Nanobody mutations against a Nocardioides fructose PTS component

The target is the PTS system fructose-specific IIC component from Nocardioides, or possibly one domain of it.

Target sequence: MTSSPAPFTTADLVTLDHPGGQDARDVVASLAARLTDAGRVSDAEAFVEAVMVREALESTVLPGGLALPHARSAAVDTLSVAVARLAAPVSFHDDKPDVDVVLLIAAPEEDPSSYLALLAKIAGACVRTSFRTELRGAGSADEAAGLVTGAIGRI

Starting nanobody, numbered sequentially rather than by an antibody scheme: QVQLQESGGGLVQAGDSLRLSCAASGRDLEDFAMGWFRQAPGKEREFVAASLGIALYADSVKGRFTISRNNAKNTVYLQMNSLKPEDTAVYYCVAGDNDKGFNILDESKYDYWGQGTQVTVSS

Predicted complex (target, then binder):
Amino acid sequence: MTSSPAPFTTADLVTLDHPGGQDARDVVASLAARLTDAGRVSDAEAFVEAVMVREALESTVLPGGLALPHARSAAVDTLSVAVARLAAPVSFHDDKPDVDVVLLIAAPEEDPSSYLALLAKIAGACVRTSFRTELRGAGSADEAAGLVTGAIGRI
Amino acid sequence: QVQLQESGGGLVQAGDSLRLSCAASGRDLEDFAMGWFRQAPGKEREFVAASLGIALYADSVKGRFTISRNNAKNTVYLQMNSLKPEDTAVYYCVAGDNDKGFNILDESKYDYWGQGTQVTVSS
Repeated sequence: MTSSPAPFTTADLVTLDHPGGQDARDVVASLAARLTDAGRVSDAEAFVEAVMVREALESTVLPGGLALPHARSAAVDTLSVAVARLAAPVSFHDDKPDVDVVLLIAAPEEDPSSYLALLAKIAGACVRTSFRTELRGAGSADEAAGLVTGAIGRI
Repeated sequence: QVQLQESGGGLVQAGDSLRLSCAASGRDLEDFAMGWFRQAPGKEREFVAASLGIALYADSVKGRFTISRNNAKNTVYLQMNSLKPEDTAVYYCVAGDNDKGFNILDESKYDYWGQGTQVTVSS
């Protein structure tokens, strides 16, 4: 108990029964609003636009129905991860699986190395079937946040 | 055991494109983080790109380079567009076990390394 994980995510940034939306932008906008309410993002619209530009360049949809939308943006104050488990799957791209778990990564412009390291750790966790199963089976936002922070800190 | 063999390097002019290939043997690529490091003369090796469920890039190459893989051919590619003299380096294909929870930026976490292929970009 002498160290705690960096607060990249907290229960306040996790939504386990997220209603989804019509498309990826709806889900990203919803999570960006939570990041803004938590003081992590200063301009939600600018951040959402940066994420959608990045997603359009190259899909972040993974096998197993997860997506990792992300951006480094001047609109972000604190390196953070927001998580949604969607009640109804959402199509991020026509030629990829529908998505029911979203991990939105928000990064400030000033520290590209920490951003790349965090993104790599999250992606590495999400390719493991055991992590996907645990995240989908989490019974609370606290448990889900703990799974995510544990995956980052255990790498 | 995995063996990695790079190909596709050469001498090109600034602004040109090259496509590097990395053929893997011994095991299927599906289970590995695959990536590219490079080492310029007189400099330390640096991360270029990795495929770990999604593609990840160093800032210096983002938007110009694209990593991809073809698991059926057991091959990883690095498409390099808009090449600059600063891209001159030996490029190494790398592979590391997805199950270990490793930092893709840390070269010591990659178990398997190719012999390297030279890319030279003249001004």

All structures and changes in binding described here were predicted by computation, and none was measured.

Round 1. Asparagine in place of Ile54, in the binder's CDR2, underperformed the starting design in silico by a wide margin. The isoleucine had packed against the target's loop residues Thr60 and Leu62 and its helix residue Ala123, whereas the variant had no reliably predicted pose. A polar amide is probably a poor filler for this largely nonpolar patch. The starting design remained the running best.

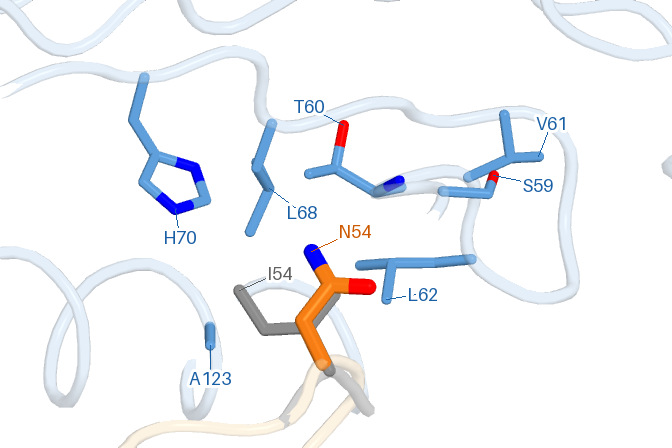
Asparagine in place of Ile54, laid onto the earlier pose near target Thr60, Leu62 and Ala123, with the old side chain gray, the new one orange and the target's residues blue. These views use one predicted model apiece and draw its polar contacts as dashes; the text follows the consensus of the predictions, so the two can differ.

Round 2. With serine in place of Ile54, the binder underperformed heavily in silico. The model again could not settle on a complex. Serine is both small and polar, so it presumably left empty much of the space that isoleucine had filled beside the target's Thr60, Leu62 and Ala123.

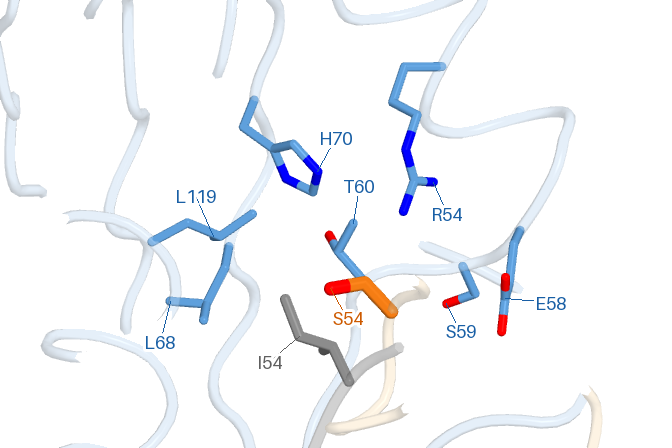
Serine in place of Ile54, with target Thr60, Leu68, His70 and Leu119.

Round 3. Tyrosine in place of Gly53, also in CDR2, underperformed the running best in silico. The glycine had only grazed the target's Leu62 and Val127, while the ring packed against both and reached Pro63. However, the binder's framework residue Phe47 lost its packing against target Leu116. The added bulk may have shifted the whole nanobody, gaining local contact at a cost elsewhere.

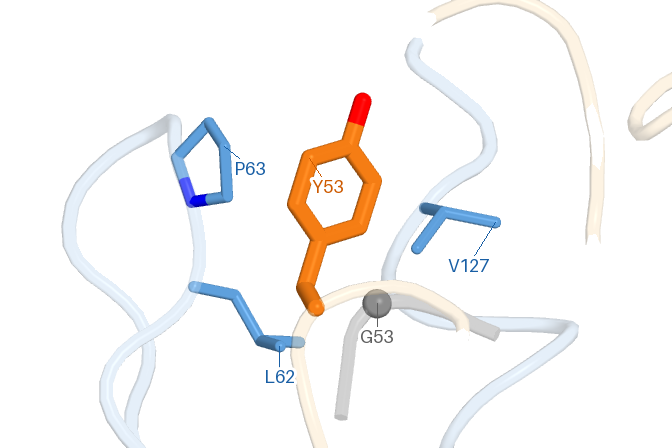
Tyrosine in place of Gly53, with target Leu62, Pro63 and Val127.

Round 4. Alanine in place of Gly101, in CDR3, came out about level with the running best in silico. Neither residue made lasting contact with the target, so the extra methyl group apparently had little to gain or disturb. The mutation was not carried forward.

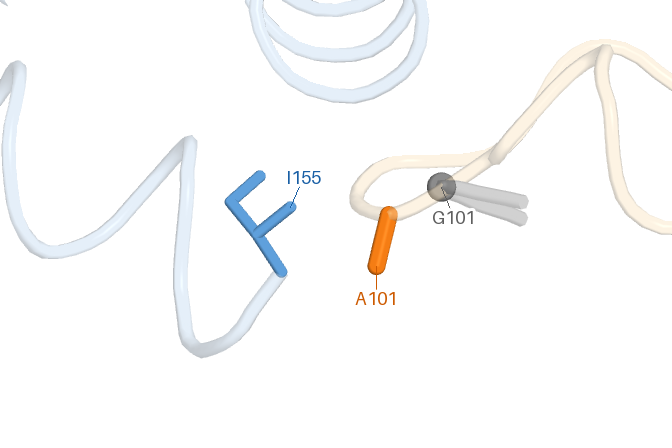
Alanine in place of Gly101, with target Ile155.

Round 5. Phenylalanine in place of Leu52 in CDR2, together with glutamate in place of Asp99 in CDR3, underperformed in silico. The leucine had rested on Gly124 of the target helix, and the phenylalanine sat against Ala123 instead. Asp99 had made no steady contact, and the longer glutamate merely brushed the target's Val127, Arg128 and Thr129. A ring may fit less well over the flat spot that a helical glycine leaves, but the effects of these mutations could not be separated.

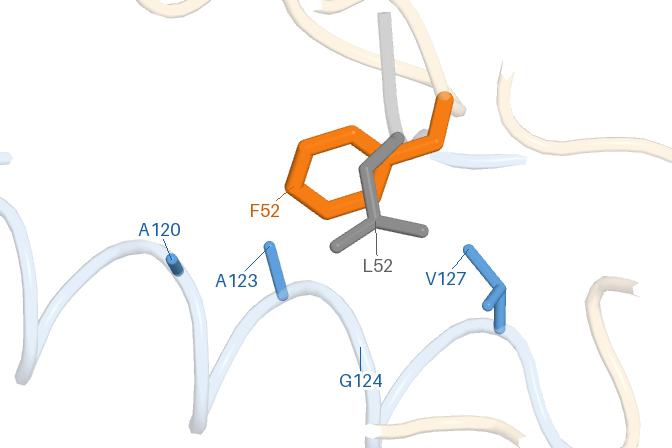
Phenylalanine in place of Leu52, with target Ala120, Ala123, Gly124 and Val127.

Round 6. A variant with leucine in place of Tyr57 in CDR2 and arginine in place of Asn98 in CDR3 underperformed the running best in silico. The tyrosine had lightly touched the target's Glu58 and Leu116, and the leucine kept only the touch on Leu116. Arginine packed against target Val127, which the asparagine had just skimmed. These contacts did not explain the decline, though a new positive charge near target Arg128 could have contributed.

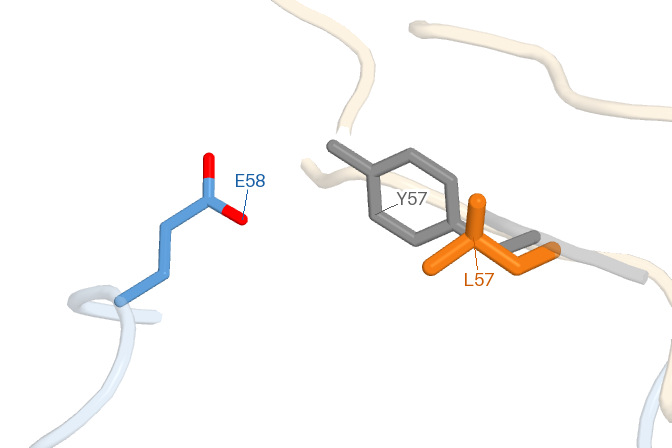
Leucine in place of Tyr57, with target Glu58.

Round 7. Phenylalanine in place of Asn103 and valine in place of Leu105, both in CDR3, together underperformed severely in silico. Asn103 had been in marginal contact with target Ala117, and Leu105 had packed against Leu116 and Ala117 on the same helix. No dependable pose emerged for the variant. Valine may have been too short to reach the helix, or the ring too bulky for its site, and either mutation could have been responsible.

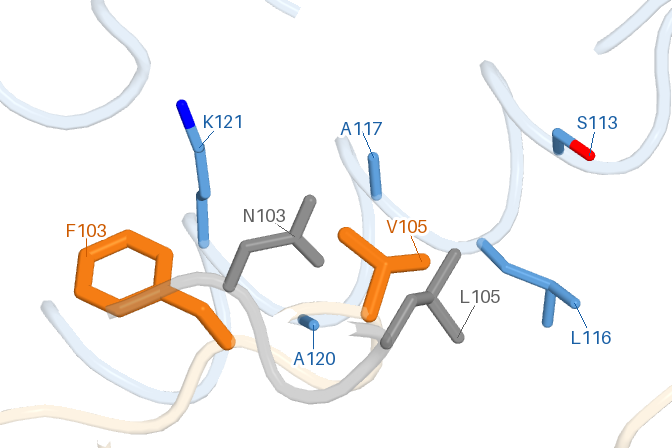
Valine in place of Leu105 and phenylalanine in place of Asn103, with target Leu116, Ala117, Ala120 and Lys121.

Round 8. Putting arginine in place of Leu56, in CDR2, gave a design that greatly underperformed in silico. The leucine had lain against Leu119 and Ala120 on the target helix, and with arginine the binder's placement became uncertain. The likely reason is that this hydrophobic surface offers nothing to offset the cost of burying a charge.

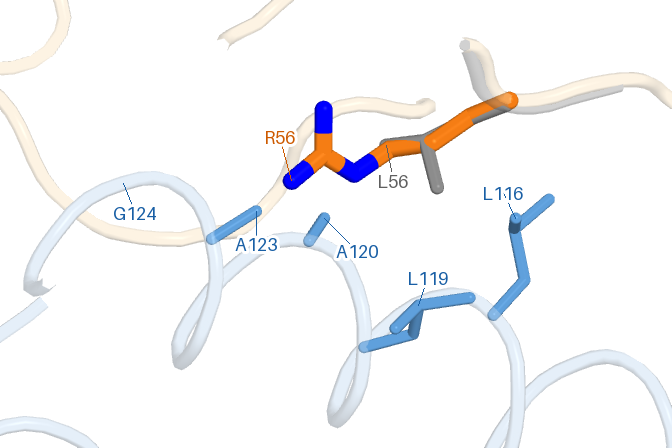
Arginine in place of Leu56, laid onto the earlier pose beside target Leu116, Leu119, Ala120 and Ala123.

Round 9. Threonine in place of Asn98 performed about the same as the running best in silico. The asparagine had grazed target Val127, and the threonine grazed Val127 and Arg128. At this stage the position seemed only loosely engaged, so one small polar side chain could stand in for another. Asn98 was retained.

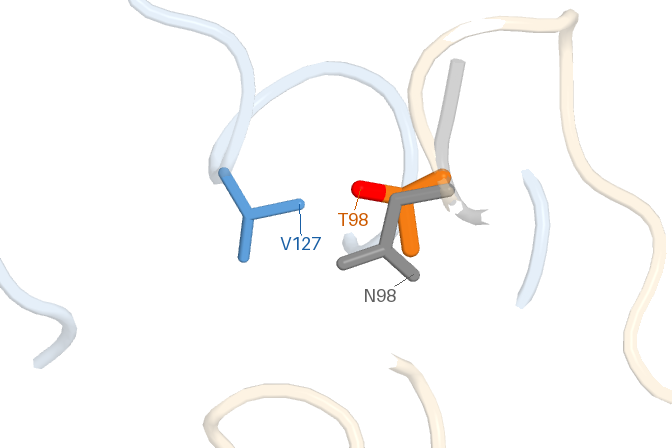
Threonine in place of Asn98, with target Val127.

Round 10. Threonine in place of Ile54 substantially underperformed in silico. The packing against the target's Thr60, Leu62 and Ala123 gave way to a complex that could not be modelled with confidence. Threonine shares isoleucine's branching at the beta carbon, but it is shorter and carries a hydroxyl. Alongside the asparagine and serine results, this suggested that the site needs nonpolar volume, which branching alone cannot supply.

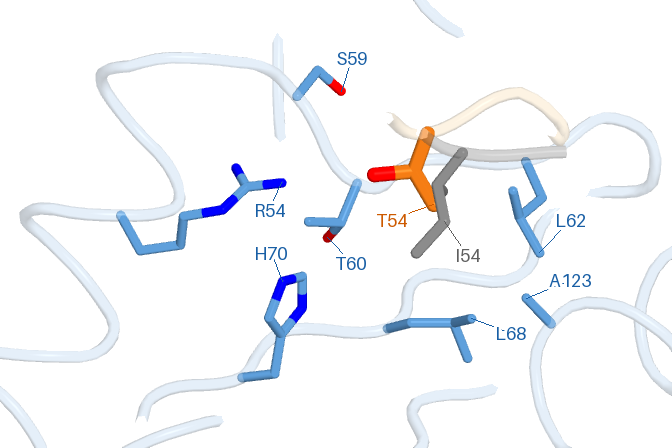
Threonine in place of Ile54, with target Thr60, Leu62, Leu68 and Ala123.

Round 11. The combination of methionine in place of Ile54 and tyrosine in place of Leu105 underperformed by a large margin in silico. It altered the packing both on the target's Thr60, Leu62 and Ala123 and on its Leu116 and Ala117, and no trustworthy pose resulted. Methionine is hydrophobic but more flexible than isoleucine, while tyrosine is much larger than leucine. Shape may therefore matter as well as hydrophobicity, although neither mutation was tested alone.

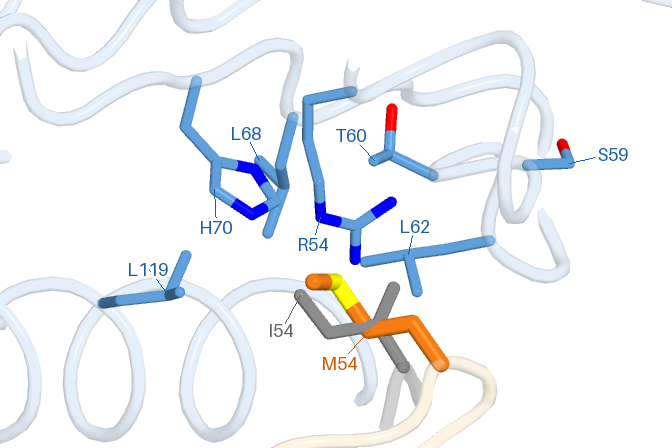
Methionine in place of Ile54, with target Thr60, Leu62, Leu68 and Leu119.

Round 12. Aspartate in place of Asn103 outperformed the running best in silico. Where the asparagine had only brushed target Ala117, the aspartate packed against Lys121, a turn further along the helix, and formed a salt bridge with it. The two side chains are nearly the same size, so the new negative charge was the probable source of the gain. This design became the running best.

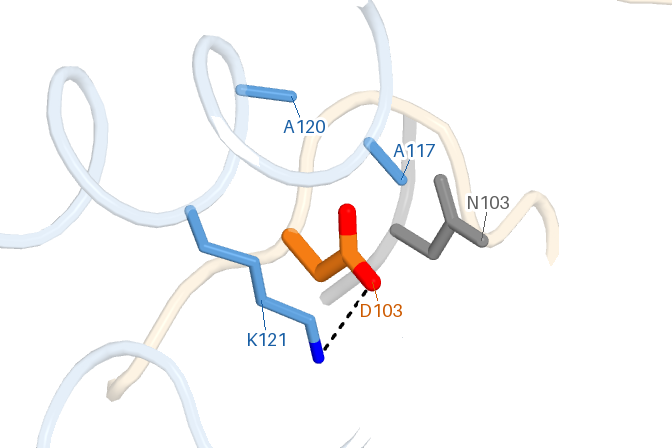
Aspartate in place of Asn103, with target Ala117, Ala120 and Lys121.

Round 13. With glycine in place of Lys100, in CDR3, the design underperformed the new running best in silico. Both residues made only faint contact with target Arg128, and the losses appeared elsewhere. The binder's Asp103 lost its salt bridge to Lys121, its Asn98 stopped packing on Val127, and its Leu52 came away from Ala123, where it had been sitting in the running best. Glycine may have made the loop too flexible to hold its contacts, and Lys100 stayed.

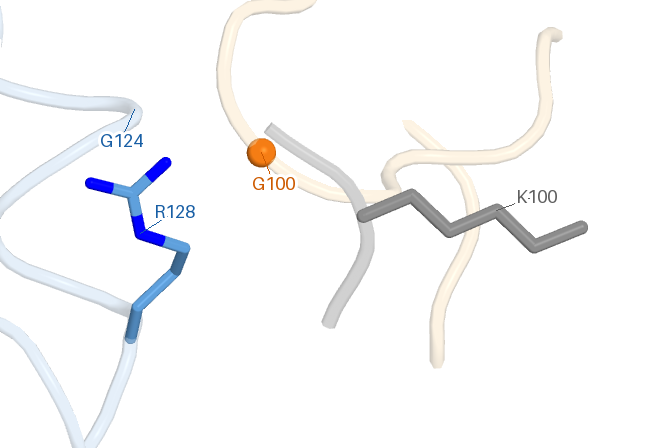
Glycine in place of Lys100, with target Gly124 and Arg128.

Round 14. Glutamate in place of Lys100 outperformed the running best in silico. Like the lysine, it only skimmed target Arg128, but other contacts rearranged. The binder's Leu52 moved from Ala123 to Gly124, its Leu56 gained packing on Leu116, and its Asn98 traded packing on Val127 for a hydrogen bond to the Gly124 backbone. Since glycine had also removed the positive charge, that removal alone was evidently not enough. Glutamate plausibly suited the nearby arginine while keeping the loop better ordered than glycine could. It was carried forward with Asp103.

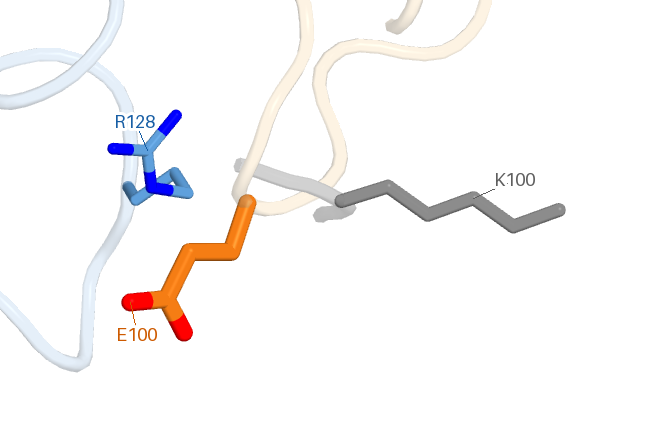
Glutamate in place of Lys100, with target Arg128.

Round 15. In silico, glutamine in place of Asn98 underperformed. In the running best, the asparagine packed against target Gly124 and hydrogen-bonded to both its backbone and Arg128. Glutamine replaced all this with packing on Val127, and the binder's Leu52 picked up contact with Ala123. The extra methylene probably carried the amide past its partners. Threonine had been tolerated here, but that was before these hydrogen bonds appeared.

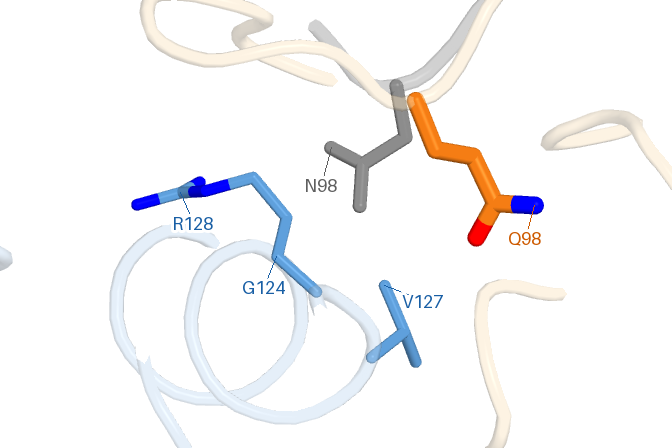
Glutamine in place of Asn98, with target Gly124, Val127 and Arg128.

Round 16. Threonine in place of Ala55 in CDR2, paired with tyrosine in place of Asn98, underperformed the running best in silico. The alanine had lightly touched the target's Arg54 and Glu58, whereas the threonine packed against Glu58 and hydrogen-bonded to it. The tyrosine lay on target Val127 without the asparagine's bonds to Gly124 and Arg128, and the binder's Leu52 lost its hold on Gly124. The resemblance to the glutamine variant pointed to position 98 as the likelier cause. Neither mutation was kept from this round.

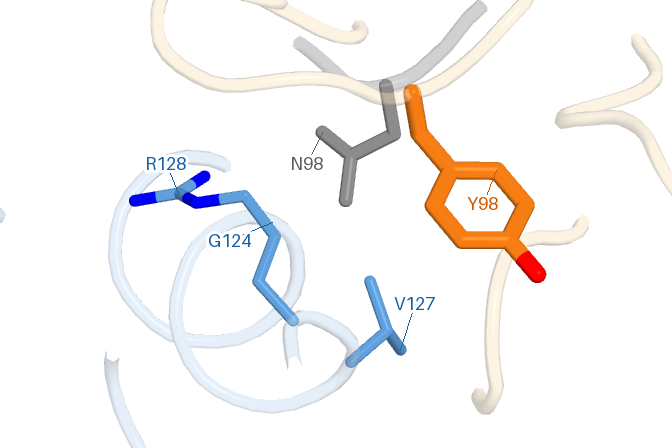
Tyrosine in place of Asn98, with target Gly124, Val127 and Arg128.

Round 17. Threonine in place of Ala55, this time with valine in place of Ile104 in CDR3, outperformed the running best in silico. The threonine again turned a faint contact into packing and a hydrogen bond with target Glu58. Valine packed against target Ala120 just as the larger isoleucine had. The new hydrogen bond was an appealing explanation, but a better fit of valine was also possible, and neither could be credited alone. Both mutations were kept.

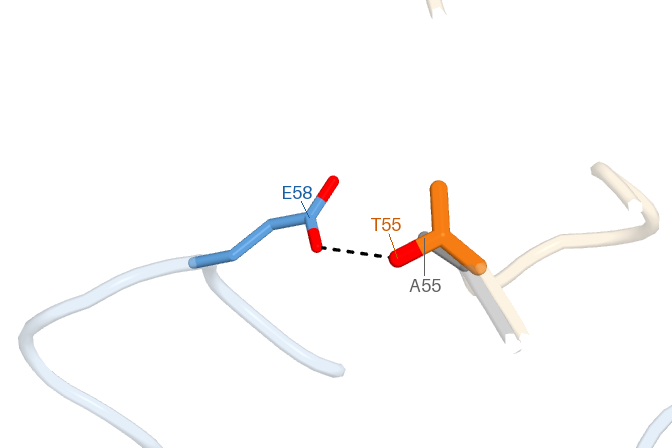
Threonine in place of Ala55, with target Glu58.

The design from round 17 was the best overall, carrying Thr55, Glu100, Asp103 and Val104. It far outperformed the starting nanobody in silico, and its interface was predicted with confidence.

Final sequence: QVQLQESGGGLVQAGDSLRLSCAASGRDLEDFAMGWFRQAPGKEREFVAASLGITLYADSVKGRFTISRNNAKNTVYLQMNSLKPEDTAVYYCVAGDNDEGFDVLDESKYDYWGQGTQVTVSS

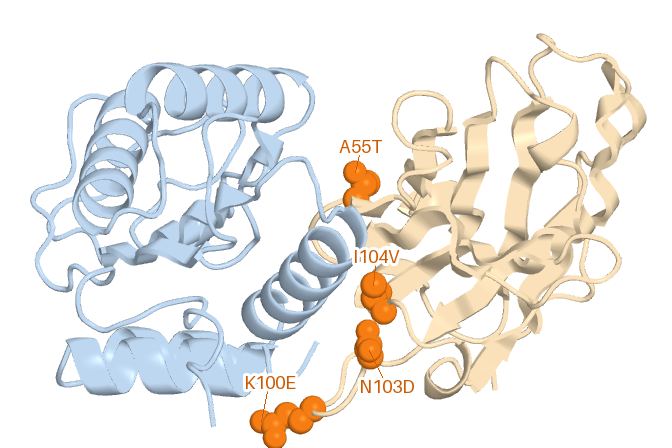
The whole final complex, with the target pale blue, the binder pale orange and the side chains that differ from the start as orange spheres.

For this target, the predictions favored hydrophobic coverage of the helix face running from Leu116 to Val127. In the final model, the binder's Phe47, Leu56 and Leu105 met at target Leu116, while Leu56, Val104 and Leu105 covered Ala120. The binder's Leu52 lay over Gly124 and Val127, and its Ile54 sat against Thr60, Leu119 and Ala123. Medium-sized aliphatic side chains were preferred at 52, 54, 56 and 105, with the most direct evidence at 54 and 56.

Around that core, the predictions favored acidic and short polar residues. The binder's Asp59 paired with target Arg72, its Asp103 paired with Lys121, and its Glu100 lay near Arg128. Its Asn98 hydrogen-bonded to the Gly124 backbone and Arg128, and its Thr55 to Glu58. The predictions argued against small polar residues at binder position 54, arginine at 56, tyrosine at 53, glycine at 100 and side chains longer than asparagine at 98. Aromatic rings at 52, 103 and 105 were also disfavored, though only as parts of paired mutations.